# Reading an antibody interface on a bacterial kinase

The starting design is an antibody Fv, a VH and a VL domain, set against a serine/threonine protein kinase from Cystobacterineae, or possibly one domain of it.

Target: MFVGESAWVVLDANQTSTSPVTLYEGNIESILEEDLGLLEAPARLYGRVWTSGPQAIIRYYSAQPMNGGDQVPICAVARLGLGQLRKRPESKPGTAIVDSPHAGVYIVNEFR

Starting design: VH: QVQLQQSGAELVKPGASVKLSCTPSGFTSTNIIIQWVKQRPEQGLEWIGRIQTRSGATKYDPKFQGKATITADTSSNTAYLQLSSLTSEDTAVYYCASYDDEEDLLGALEYWGQGTTVTVSS VL: DIEMTQSPSSLGVSVGEKVTMSCKSSQNAYNPMNEKNNLAWYQQKPGQSPKLLIYWASTRYSGVPDRFTGTGSGTDFTLTISSVKAEDLAVYYCQQEYRKILTFGAGTKLELK

Predicted structure:
């Protein structure tokens, strides 16, 4: 996978059509809505949510391919537009309420 | 300056195959996406598909699955369109098109090749 | 499958007239990745490759005269030429991008009377 590859994603496999979506600190499974490079939709992306900042951060570390193969390592982040995920101000500690169940996922070299 | 140079005109017989090429130059982005568009004589534009040249990832319009195969050479970023089992309905101008955006977010075709005329006749 | 409908299919006008043409899609063109409506307009003159006029529904491409205006959102879009010039004789196509798939409308042919 190459830096700059991107795709539509449903942020939380358990909240696919709700708006707003509440994200919880910890592990998350997102679903591809289009192919991410050679990784075909609806592949599942495994990541972690951080909610402590003014925006929510999701970093993805592996994916489950649709072909039934082994999980593959990835290095990707969620974005809305060119930024991180905007939190609603009513978000409680350990949570992030975001406006949309959809976002972009982007391949990166490293998380920081 | 950005350019997309296409291969020359083709005159082919029904049932044959043809392979067209499109070579990009002058892009600042390293993420080069080449898209292919068909235009039959005095008809509209039909999107065939696209390729991300560095990964080989493709997408096609379902109408062209089985007809068109899009490939690329990663060293030159040259994209190819192969058309198989040619019929008179494949007689058209074939354009390659792209835009120069590392994030692939423009959603439009900024640069167009000159077009390659394919004529299928007995 | 996404269906794009352009209307009218052809249009006769005189120099200096205002022209409006419509593009409608079966699929909302909004893209959360760039927060834009990924709808473009092209001009194609006889014997030439298409030229990009408008992208993101309403943004003029570099070098495009300000008499060309794109408006609309979601599924309904309009291209307006405020004062037609003789060089505007062409076919105009709309095009949507949805999850990397492109769909073109059938075109509106602009003819001078």
């Amino acid at each position: 996978m190459f830096v700059g590859e991107s795709a539509w994603v449903v942020l939380d496999a358990n909240q696919t059509s709700t708006s707003p979506v509440t994200l919880y600190e910890g592990n998350i499974e997102s679903i591809l809505e289009e192919d991410l490079g050679l990784l075909e939709a609806p592949a599942r992306l495994y990541g972690r949510v951080w909610t402590s900042g003014p925006q929510a951060i999701i970093r993805y570390y592996s994916a489950q391919p649709m072909n039934g193969g082994d999980q593959v390592p990835i290095c990707a982040v969620a974005r809305l537009g060119l930024g991180q995920l905007r939190k609603r101000p009513e978000s409680k500690p350990g949570t992030a309420i975001v406006d949309s169940p959809h976002a972009g996922v982007y391949i990166v070299n490293e998380f920081r | 300056q950005v350019q997309l140079q296409q291969s020359g005109a083709e005159l082919v017989k029904p049932g044959a195959s043809v392979k067209l090429s499109c070579t990009p130059s002058g892009f600042t982005s390293t993420n080069i996406i080449i898209q292919w568009v068909k235009q039959r004589p005095e008809q509209g534009l039909e999107w065939i598909g696209r390729i991300q040249t560095r990964s080989g990832a493709t997408k096609y319009d379902p109408k062209f699955q089985g007809k068109a195969t899009i490939t690329a050479d990663t060293s030159s970023n040259t994209a190819y369109l192969q058309l198989s089992s040619l019929t008179s309905e494949d007689t058209a101008v074939y354009y390659c098109a792209s835009y120069d955006d590392e994030e692939d977010l423009l959603g439009a075709l900024e640069y167009w090749g000159q077009g390659t005329t394919v004529t299928v006749s007995s | 499958d996404i269906e794009m409908t352009q209307s009218p299919s052809s249009l006769g006008v005189s120099v200096g007239e205002k022209v409006t043409m419509s593009c409608k899609s079966s699929q909302n063109a909004y893209n959360p990745m760039n927060e834009k409506n990924n709808l473009a307009w092209y001009q194609q003159k006889p014997g030439q490759s298409p030229k990009l006029l408008i992208y993101w529904a309403s943004t003029r491409y570099s070098g495009v005269p300000d008499r060309f205006t794109g408006t609309g959102s979601g599924t309904d879009f309009t291209l307006t030429i405020s004062s037609v010039k003789a060089e505007d004789l062409a076919v105009y196509y709309c095009q949507q991008e949805y999850r990397k798939i492109l769909t073109f409308g059938a075109g509106t042919k602009l003819e001078l009377k």

All structures and outcomes here come from computer prediction, and none has been tested in the laboratory. Numbering runs sequentially along each chain, without an antibody numbering scheme. Numbered residues belong to the target unless marked VH or VL.

The light chain gathers around the target's Trp8, which is touched by VL Asn31, Pro32 and Met33 of CDR-L1 and by VL Tyr98 and Arg99 of CDR-L3. Nearby, VL Arg99 and VL Lys100 form salt bridges with Glu33 and Glu34, respectively. CDR-H2 rests on Phe2, Glu5 and Gly37, while VH Glu103 of CDR-H3 pairs with Arg79.

Each candidate is made from the best design so far, called the reference, and compared with it.

## CDR-L1 and the two CDR3 loops

What happens if VL proline 32 changes to arginine?

Result: The candidate ranks far worse, and the starting design remains the reference. The proline packs against Trp8 and His102, whereas the arginine variant cannot be placed on the target with confidence. A compact, rigid ring may suit this spot better than a long, charged side chain.

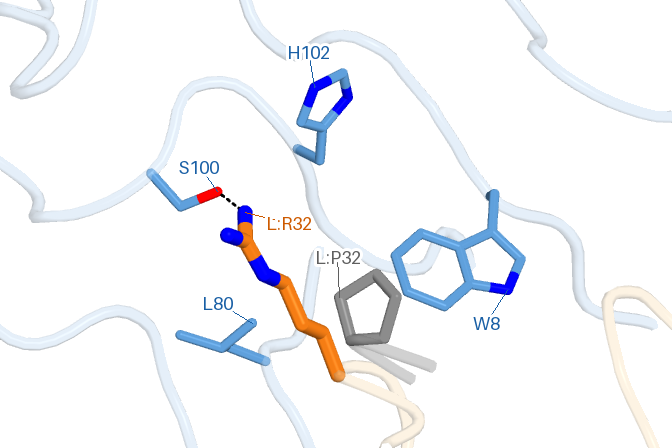
VL proline 32 to arginine near the target's Trp8, Leu80 and His102, with the old side chain gray, the new one orange and target residues blue. Each close-up shows one of several predicted models, with close polar atoms joined by dashes; the text counts only contacts that most of the models share.

How does the design respond to VH serine 29 to tyrosine, VH glutamate 103 to tyrosine and VL arginine 99 to lysine together?

Result: It outperforms the start in silico and becomes the reference, carrying all three changes forward. VH Tyr103 gives up the salt bridge to Arg79, but packs against Gly4 and Tyr106 and hydrogen bonds to the backbone of Ile107, while its own backbone bonds to Ser6. VH Asn31 also gains a hydrogen bond to the Gly4 backbone.

VL Lys99 stays against Trp8 and Glu34 without the arginine's bridge to Glu33, and VH position 29 makes no steady contact before or after. An aromatic ring lying against the target's strands is a plausible source of the gain, although no change is isolated.

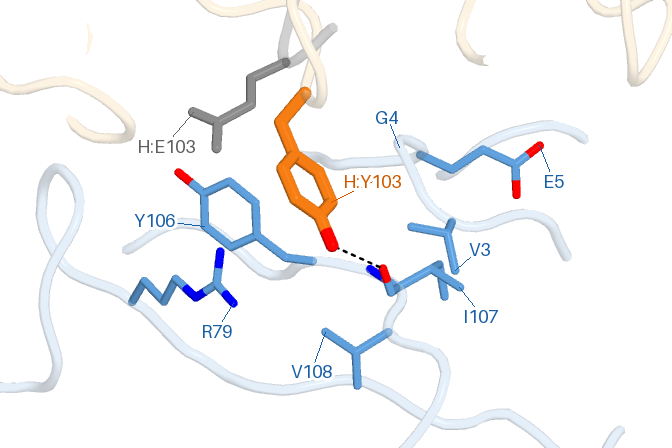
VH glutamate 103 to tyrosine, with the target's Gly4, Arg79, Tyr106 and Ile107.

## CDR-H2 and CDR-L1

What comes of changing VH glutamine 52 to asparagine?

Result: Predicted affinity is about the same, so the reference stands. The glutamine only grazes Gly4 and Glu5, and the shorter amide grazes Glu5 alone. A new hydrogen bond from VH Ser55 to Glu5 brings no evident benefit.

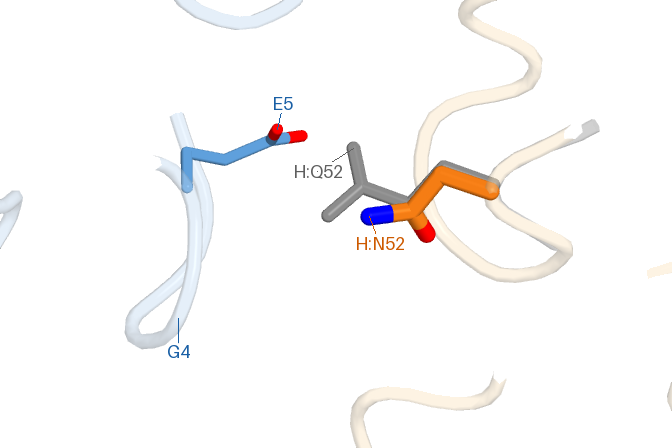
VH glutamine 52 to asparagine, beside the target's Gly4 and Glu5.

How does VL proline 32 to arginine fare in the current reference?

Result: It is predicted to destabilize the complex greatly and is set aside. This time the arginine can be placed. It keeps the proline's contacts with Trp8 and His102, adds Leu80 and Ala103, forms a salt bridge with Glu33 and makes a backbone hydrogen bond with Gly81. However, VL Asn31 loses its hydrogen bond to Trp8. The added contacts do not explain the outcome; perhaps the loop depends on proline's restricted backbone to hold its shape.

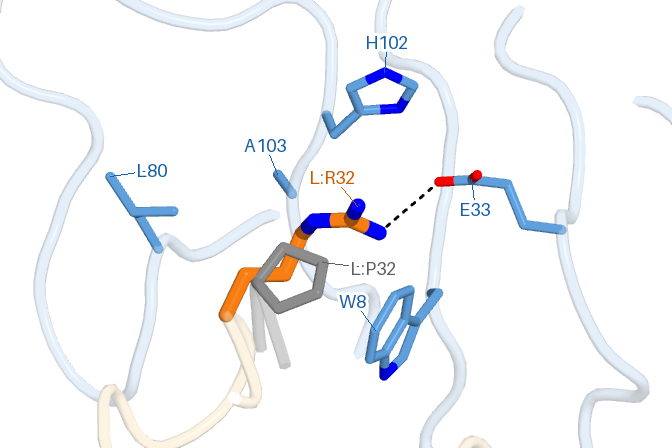
VL proline 32 to arginine, among the target's Trp8, Glu33, Leu80, His102 and Ala103.

What does VH serine 55 to leucine do?

Result: The candidate is predicted to bind much more weakly, and the serine stays. Serine packs against Phe2, while leucine reaches Glu5 and Gly37 as well. The contacts alone do not account for the loss, but a bulkier side chain may crowd this spot, where the target's acidic Glu5 lies close.

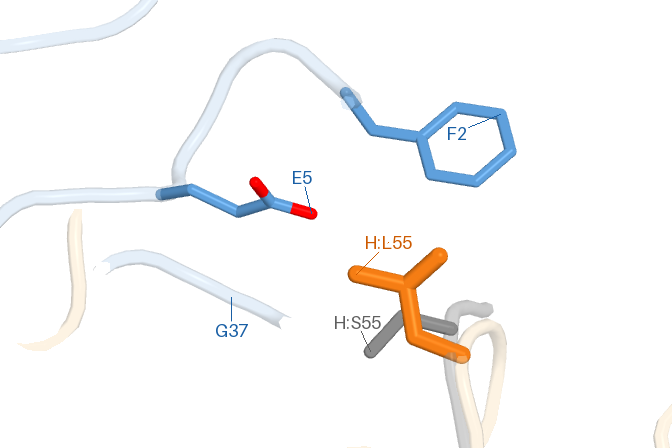
VH serine 55 to leucine, with the target's Phe2, Glu5 and Gly37.

## CDR-H3 and the surrounding loops

What follows from VH serine 55 to lysine, VH tyrosine 103 to methionine and VL asparagine 34 to aspartate?

Result: This candidate ranks far below the reference and is dropped. It has no reliable docked structure, so its contacts cannot be read. The changes put a long side chain beside Phe2, remove the ring that lies on Gly4 and Tyr106, and add a negative charge near Gly81. Any of them could contribute.

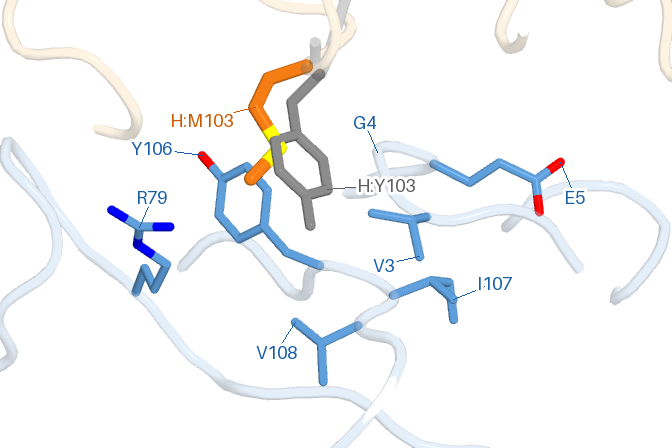
VH tyrosine 103 to methionine, with the target's Gly4, Arg79, Tyr106 and Ile107.

Where do VH asparagine 31 to serine, VH tyrosine 103 to lysine and VH leucine 105 to phenylalanine leave the design?

Result: Together they are expected to reduce affinity, and none is kept. VH Ser31 loses the asparagine's hold on Gly4. VH Lys103 loses the tyrosine's packing and hydrogen bonds and sits near Arg79, where like charges should repel. VH Phe105 adds Leu82 to the existing Tyr106 contact, apparently without making up the difference.

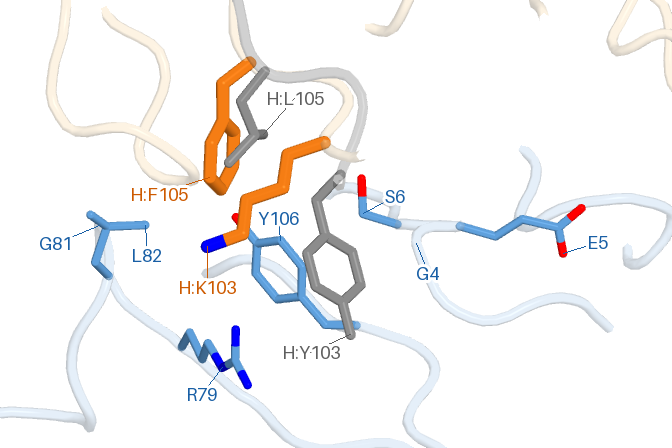
VH tyrosine 103 to lysine and VH leucine 105 to phenylalanine, near the target's Gly4, Arg79, Leu82 and Tyr106.

What about VH serine 55 to lysine, VH tyrosine 103 to glutamine and VL methionine 33 to leucine?

Result: The combination underperforms in silico, leaving the reference in place. VH Lys55 keeps Phe2 and gains a salt bridge to Glu5. VL Leu33 packs much as methionine does, on Ser6, Ala7, Trp8, Gly104 and Tyr106, though without its backbone bond to Gly81.

VH Gln103, however, only brushes Gly4. VH Asn31 and VL Lys100 also lose their bonds to the target backbone, and VH Leu105 leaves Tyr106. This suggests a general loosening along the strands, which cannot be assigned to one change.

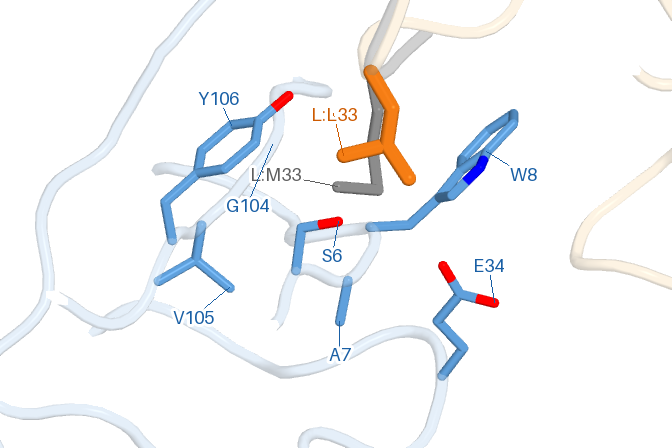
VL methionine 33 to leucine, against the target's Ser6, Ala7, Trp8, Gly104 and Tyr106.

## The light chain near Trp8 and Glu34

What is the effect of VL tyrosine 30 to phenylalanine?

Result: The candidate ranks level with the reference and is not adopted. Either ring makes only glancing contact with Trp8, so the hydroxyl appears to matter little.

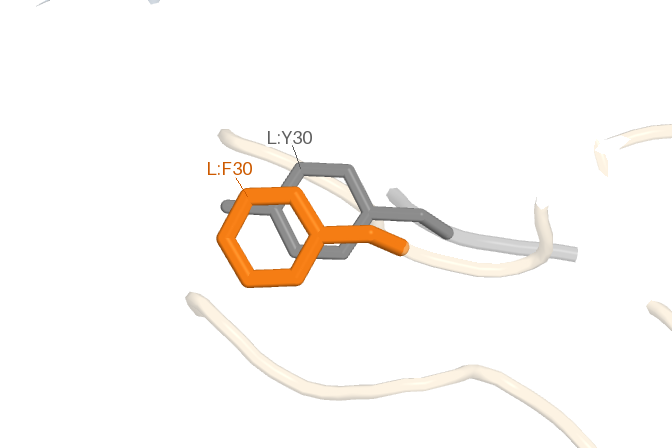
VL tyrosine 30 to phenylalanine, with no target residue near enough to be drawn.

And what of VL lysine 100 to phenylalanine?

Result: A large drop in affinity is predicted, so the lysine is retained. It forms a salt bridge with Glu34 and hydrogen bonds to the Ser6 backbone. A phenyl ring can do neither, which probably explains why the variant finds no convincing position on the target.

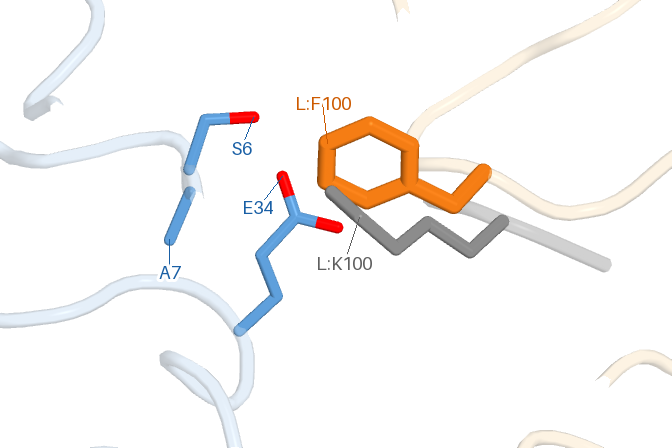
VL lysine 100 to phenylalanine, beside the target's Ser6, Ala7 and Glu34.

## The loops along the target's first strand

How do VH serine 55 to histidine, VH tyrosine 103 to lysine and VL tyrosine 30 to phenylalanine work together?

Result: They rank far worse and are discarded, with no dependable model of the complex. The VL change is neutral alone, so suspicion falls on the VH pair, which brings bulk beside Phe2 and a positive charge toward Arg79.

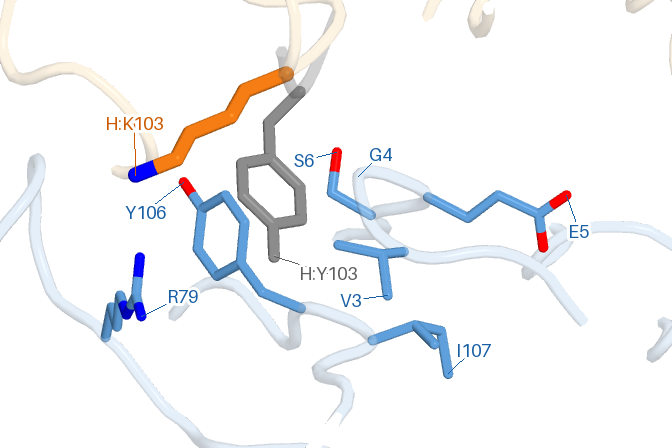
VH tyrosine 103 to lysine, with the target's Gly4, Ser6, Arg79, Tyr106 and Ile107.

What happens with VH arginine 54 to glycine, VH tyrosine 103 to glutamate and VL methionine 33 to glutamine?

Result: Binding is predicted to be weaker, and the reference holds. VH Gly54 has no side chain to pack on Phe2 and scarcely reaches it. VH Glu103 restores the Arg79 salt bridge and touches Tyr106, but loses the Gly4 packing and the bonds to Ser6 and Ile107. VL Gln33 keeps much of the methionine's packing and adds hydrogen bonds to Ser6 and Tyr106. These polar gains may not repay the lost nonpolar contact.

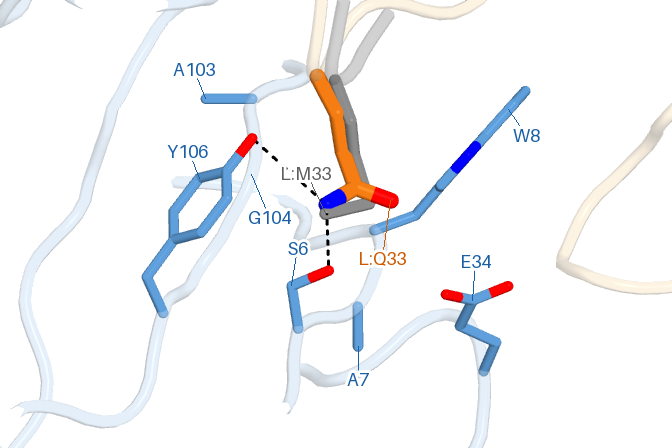
VL methionine 33 to glutamine, with the target's Ser6, Ala7, Trp8, Gly104 and Tyr106.

How does VH glutamine 52 to isoleucine compare?

Result: Its rank is essentially unchanged, and glutamine stays. Isoleucine, like asparagine earlier, just skims Glu5, so this position seems tolerant. VL Lys100 loses its bond to Ser6 here without a net penalty, hinting that its salt bridge is the more important contact.

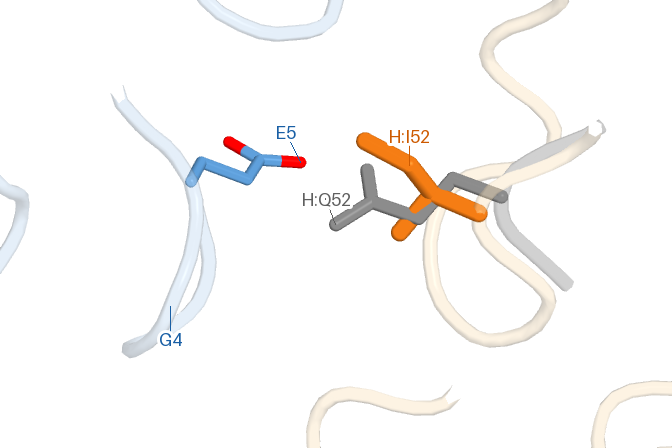
VH glutamine 52 to isoleucine, near the target's Gly4 and Glu5.

What do VH tyrosine 103 to phenylalanine, VL tyrosine 98 to isoleucine and VL lysine 99 to arginine produce?

Result: They are predicted to destabilize the complex severely, and none is carried forward. The binding position is too uncertain to read. VH Phe103 lacks the hydroxyl that can bond to the Ile107 backbone, and the VL changes alter residues that pack on Trp8. Their separate costs are unknown.

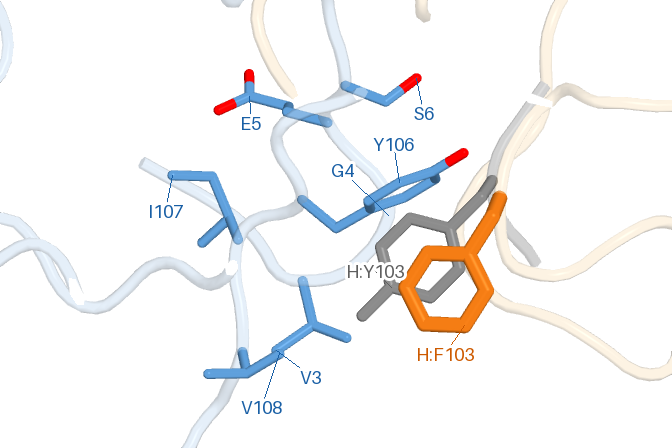
VH tyrosine 103 to phenylalanine, with the target's Gly4, Ser6, Tyr106 and Ile107.

## Around the target's Tyr106

What does VH leucine 105 to alanine do to the interface?

Result: Expected affinity hardly moves, and the reference is kept. Alanine loses the leucine's contact with Tyr106, while VH Tyr103 gains a hydrogen bond to Arg79 and VH Ser55 gains one to Glu5. Either the leucine contributes little or these adjustments compensate.

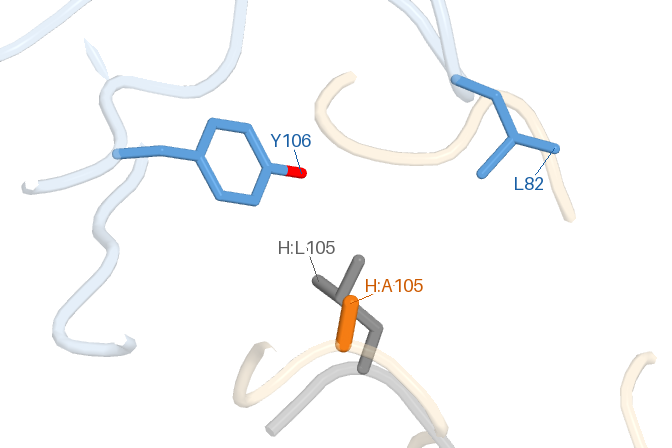
VH leucine 105 to alanine, beside the target's Leu82 and Tyr106.

How does the design take VL asparagine 34 to tyrosine?

Result: The change is expected to enhance affinity, and this candidate becomes the reference. The asparagine just reaches Gly81, while the tyrosine lightly touches Leu80, Gly81 and Tyr106. Elsewhere, VH Tyr103 gains packing on Glu5 and VL Lys100 bonds to the Asp35 backbone.

Against that, VL Asn31 leaves Trp8, VH Tyr103 loses its backbone bond to Ser6, and VL Glu97 comes near the like-charged Glu34. The gain belongs to this single change, but the contacts do not clearly explain it. The larger ring may slightly reseat the binder.

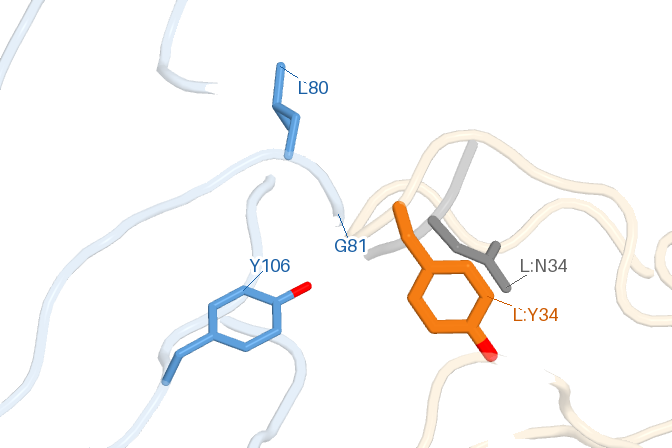
VL asparagine 34 to tyrosine, near the target's Leu80, Gly81 and Tyr106.

What comes of VH asparagine 31 to threonine, VL methionine 33 to glutamine and VL lysine 99 to arginine?

Result: The candidate underperforms by a wide margin in silico and is not kept. VH Thr31 still touches Gly4 but loses the hydrogen bond to its backbone. VL Gln33 adds bonds to Ser6, Tyr106 and the Trp8 backbone. VL Arg99 keeps the salt bridge to Glu33 that the lysine makes in this reference. The contacts do not explain so large a loss, though burying a polar amide in place of methionine may be costly.

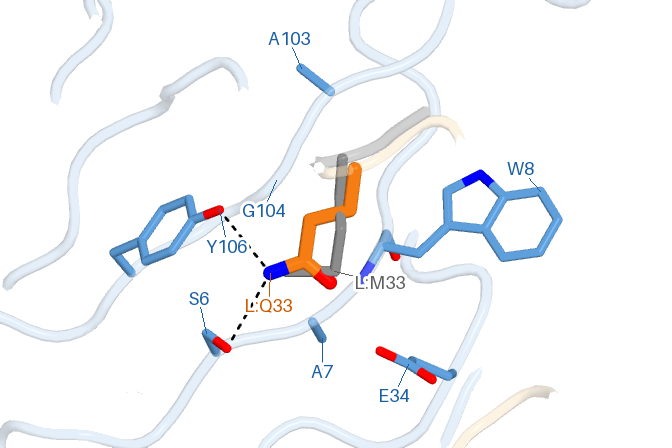
VL methionine 33 to glutamine, among the target's Ser6, Trp8, Ala103, Gly104 and Tyr106.

## What the target asks of a binder

The best design carries VH Tyr29, VH Tyr103, VL Tyr34 and VL Lys99. It ranks far better than the start, and its interface is predicted with moderate confidence.

Final design: VH: QVQLQQSGAELVKPGASVKLSCTPSGFTYTNIIIQWVKQRPEQGLEWIGRIQTRSGATKYDPKFQGKATITADTSSNTAYLQLSSLTSEDTAVYYCASYDDEYDLLGALEYWGQGTTVTVSS VL: DIEMTQSPSSLGVSVGEKVTMSCKSSQNAYNPMYEKNNLAWYQQKPGQSPKLLIYWASTRYSGVPDRFTGTGSGTDFTLTISSVKAEDLAVYYCQQEYKKILTFGAGTKLELK

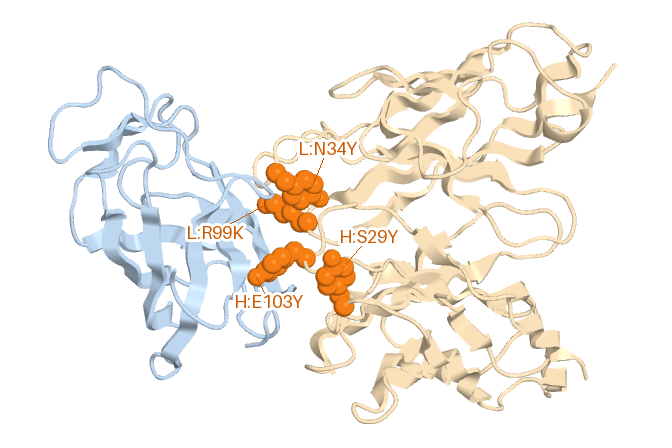
The whole final complex, with the target pale blue, the binder pale orange and the side chains that differ from the start as orange spheres.

The predictions favor nonpolar and aromatic packing across the strands that hold Trp8 and Tyr106, supported by hydrogen bonds to the target backbone. VL Pro32 has direct support from single changes. VH Tyr103, VL Met33, VL Tyr98 and VH Asn31 also appear to carry this surface, but are replaced only in combinations. Every candidate that gives up VH Tyr103 ranks worse. At the edge, VL position 34 prefers tyrosine to asparagine.

The target's acidic loop, Glu33 to Asp35, is met by positive side chains: VL Lys99, VH Lys59 and, with the clearest evidence, VL Lys100. Beside Phe2, the predictions favor a small serine at VH position 55, with VH Arg54 packing alongside. VH positions 52 and 105 and VL position 30 tolerate the substitutions tried.

They disfavor arginine at VL position 32, bulk at VH position 55 and phenylalanine at VL position 100, and probably also a positive charge near Arg79 or a polar side chain at VL position 33. On this target, added contacts or a new salt bridge do not by themselves mean tighter predicted binding.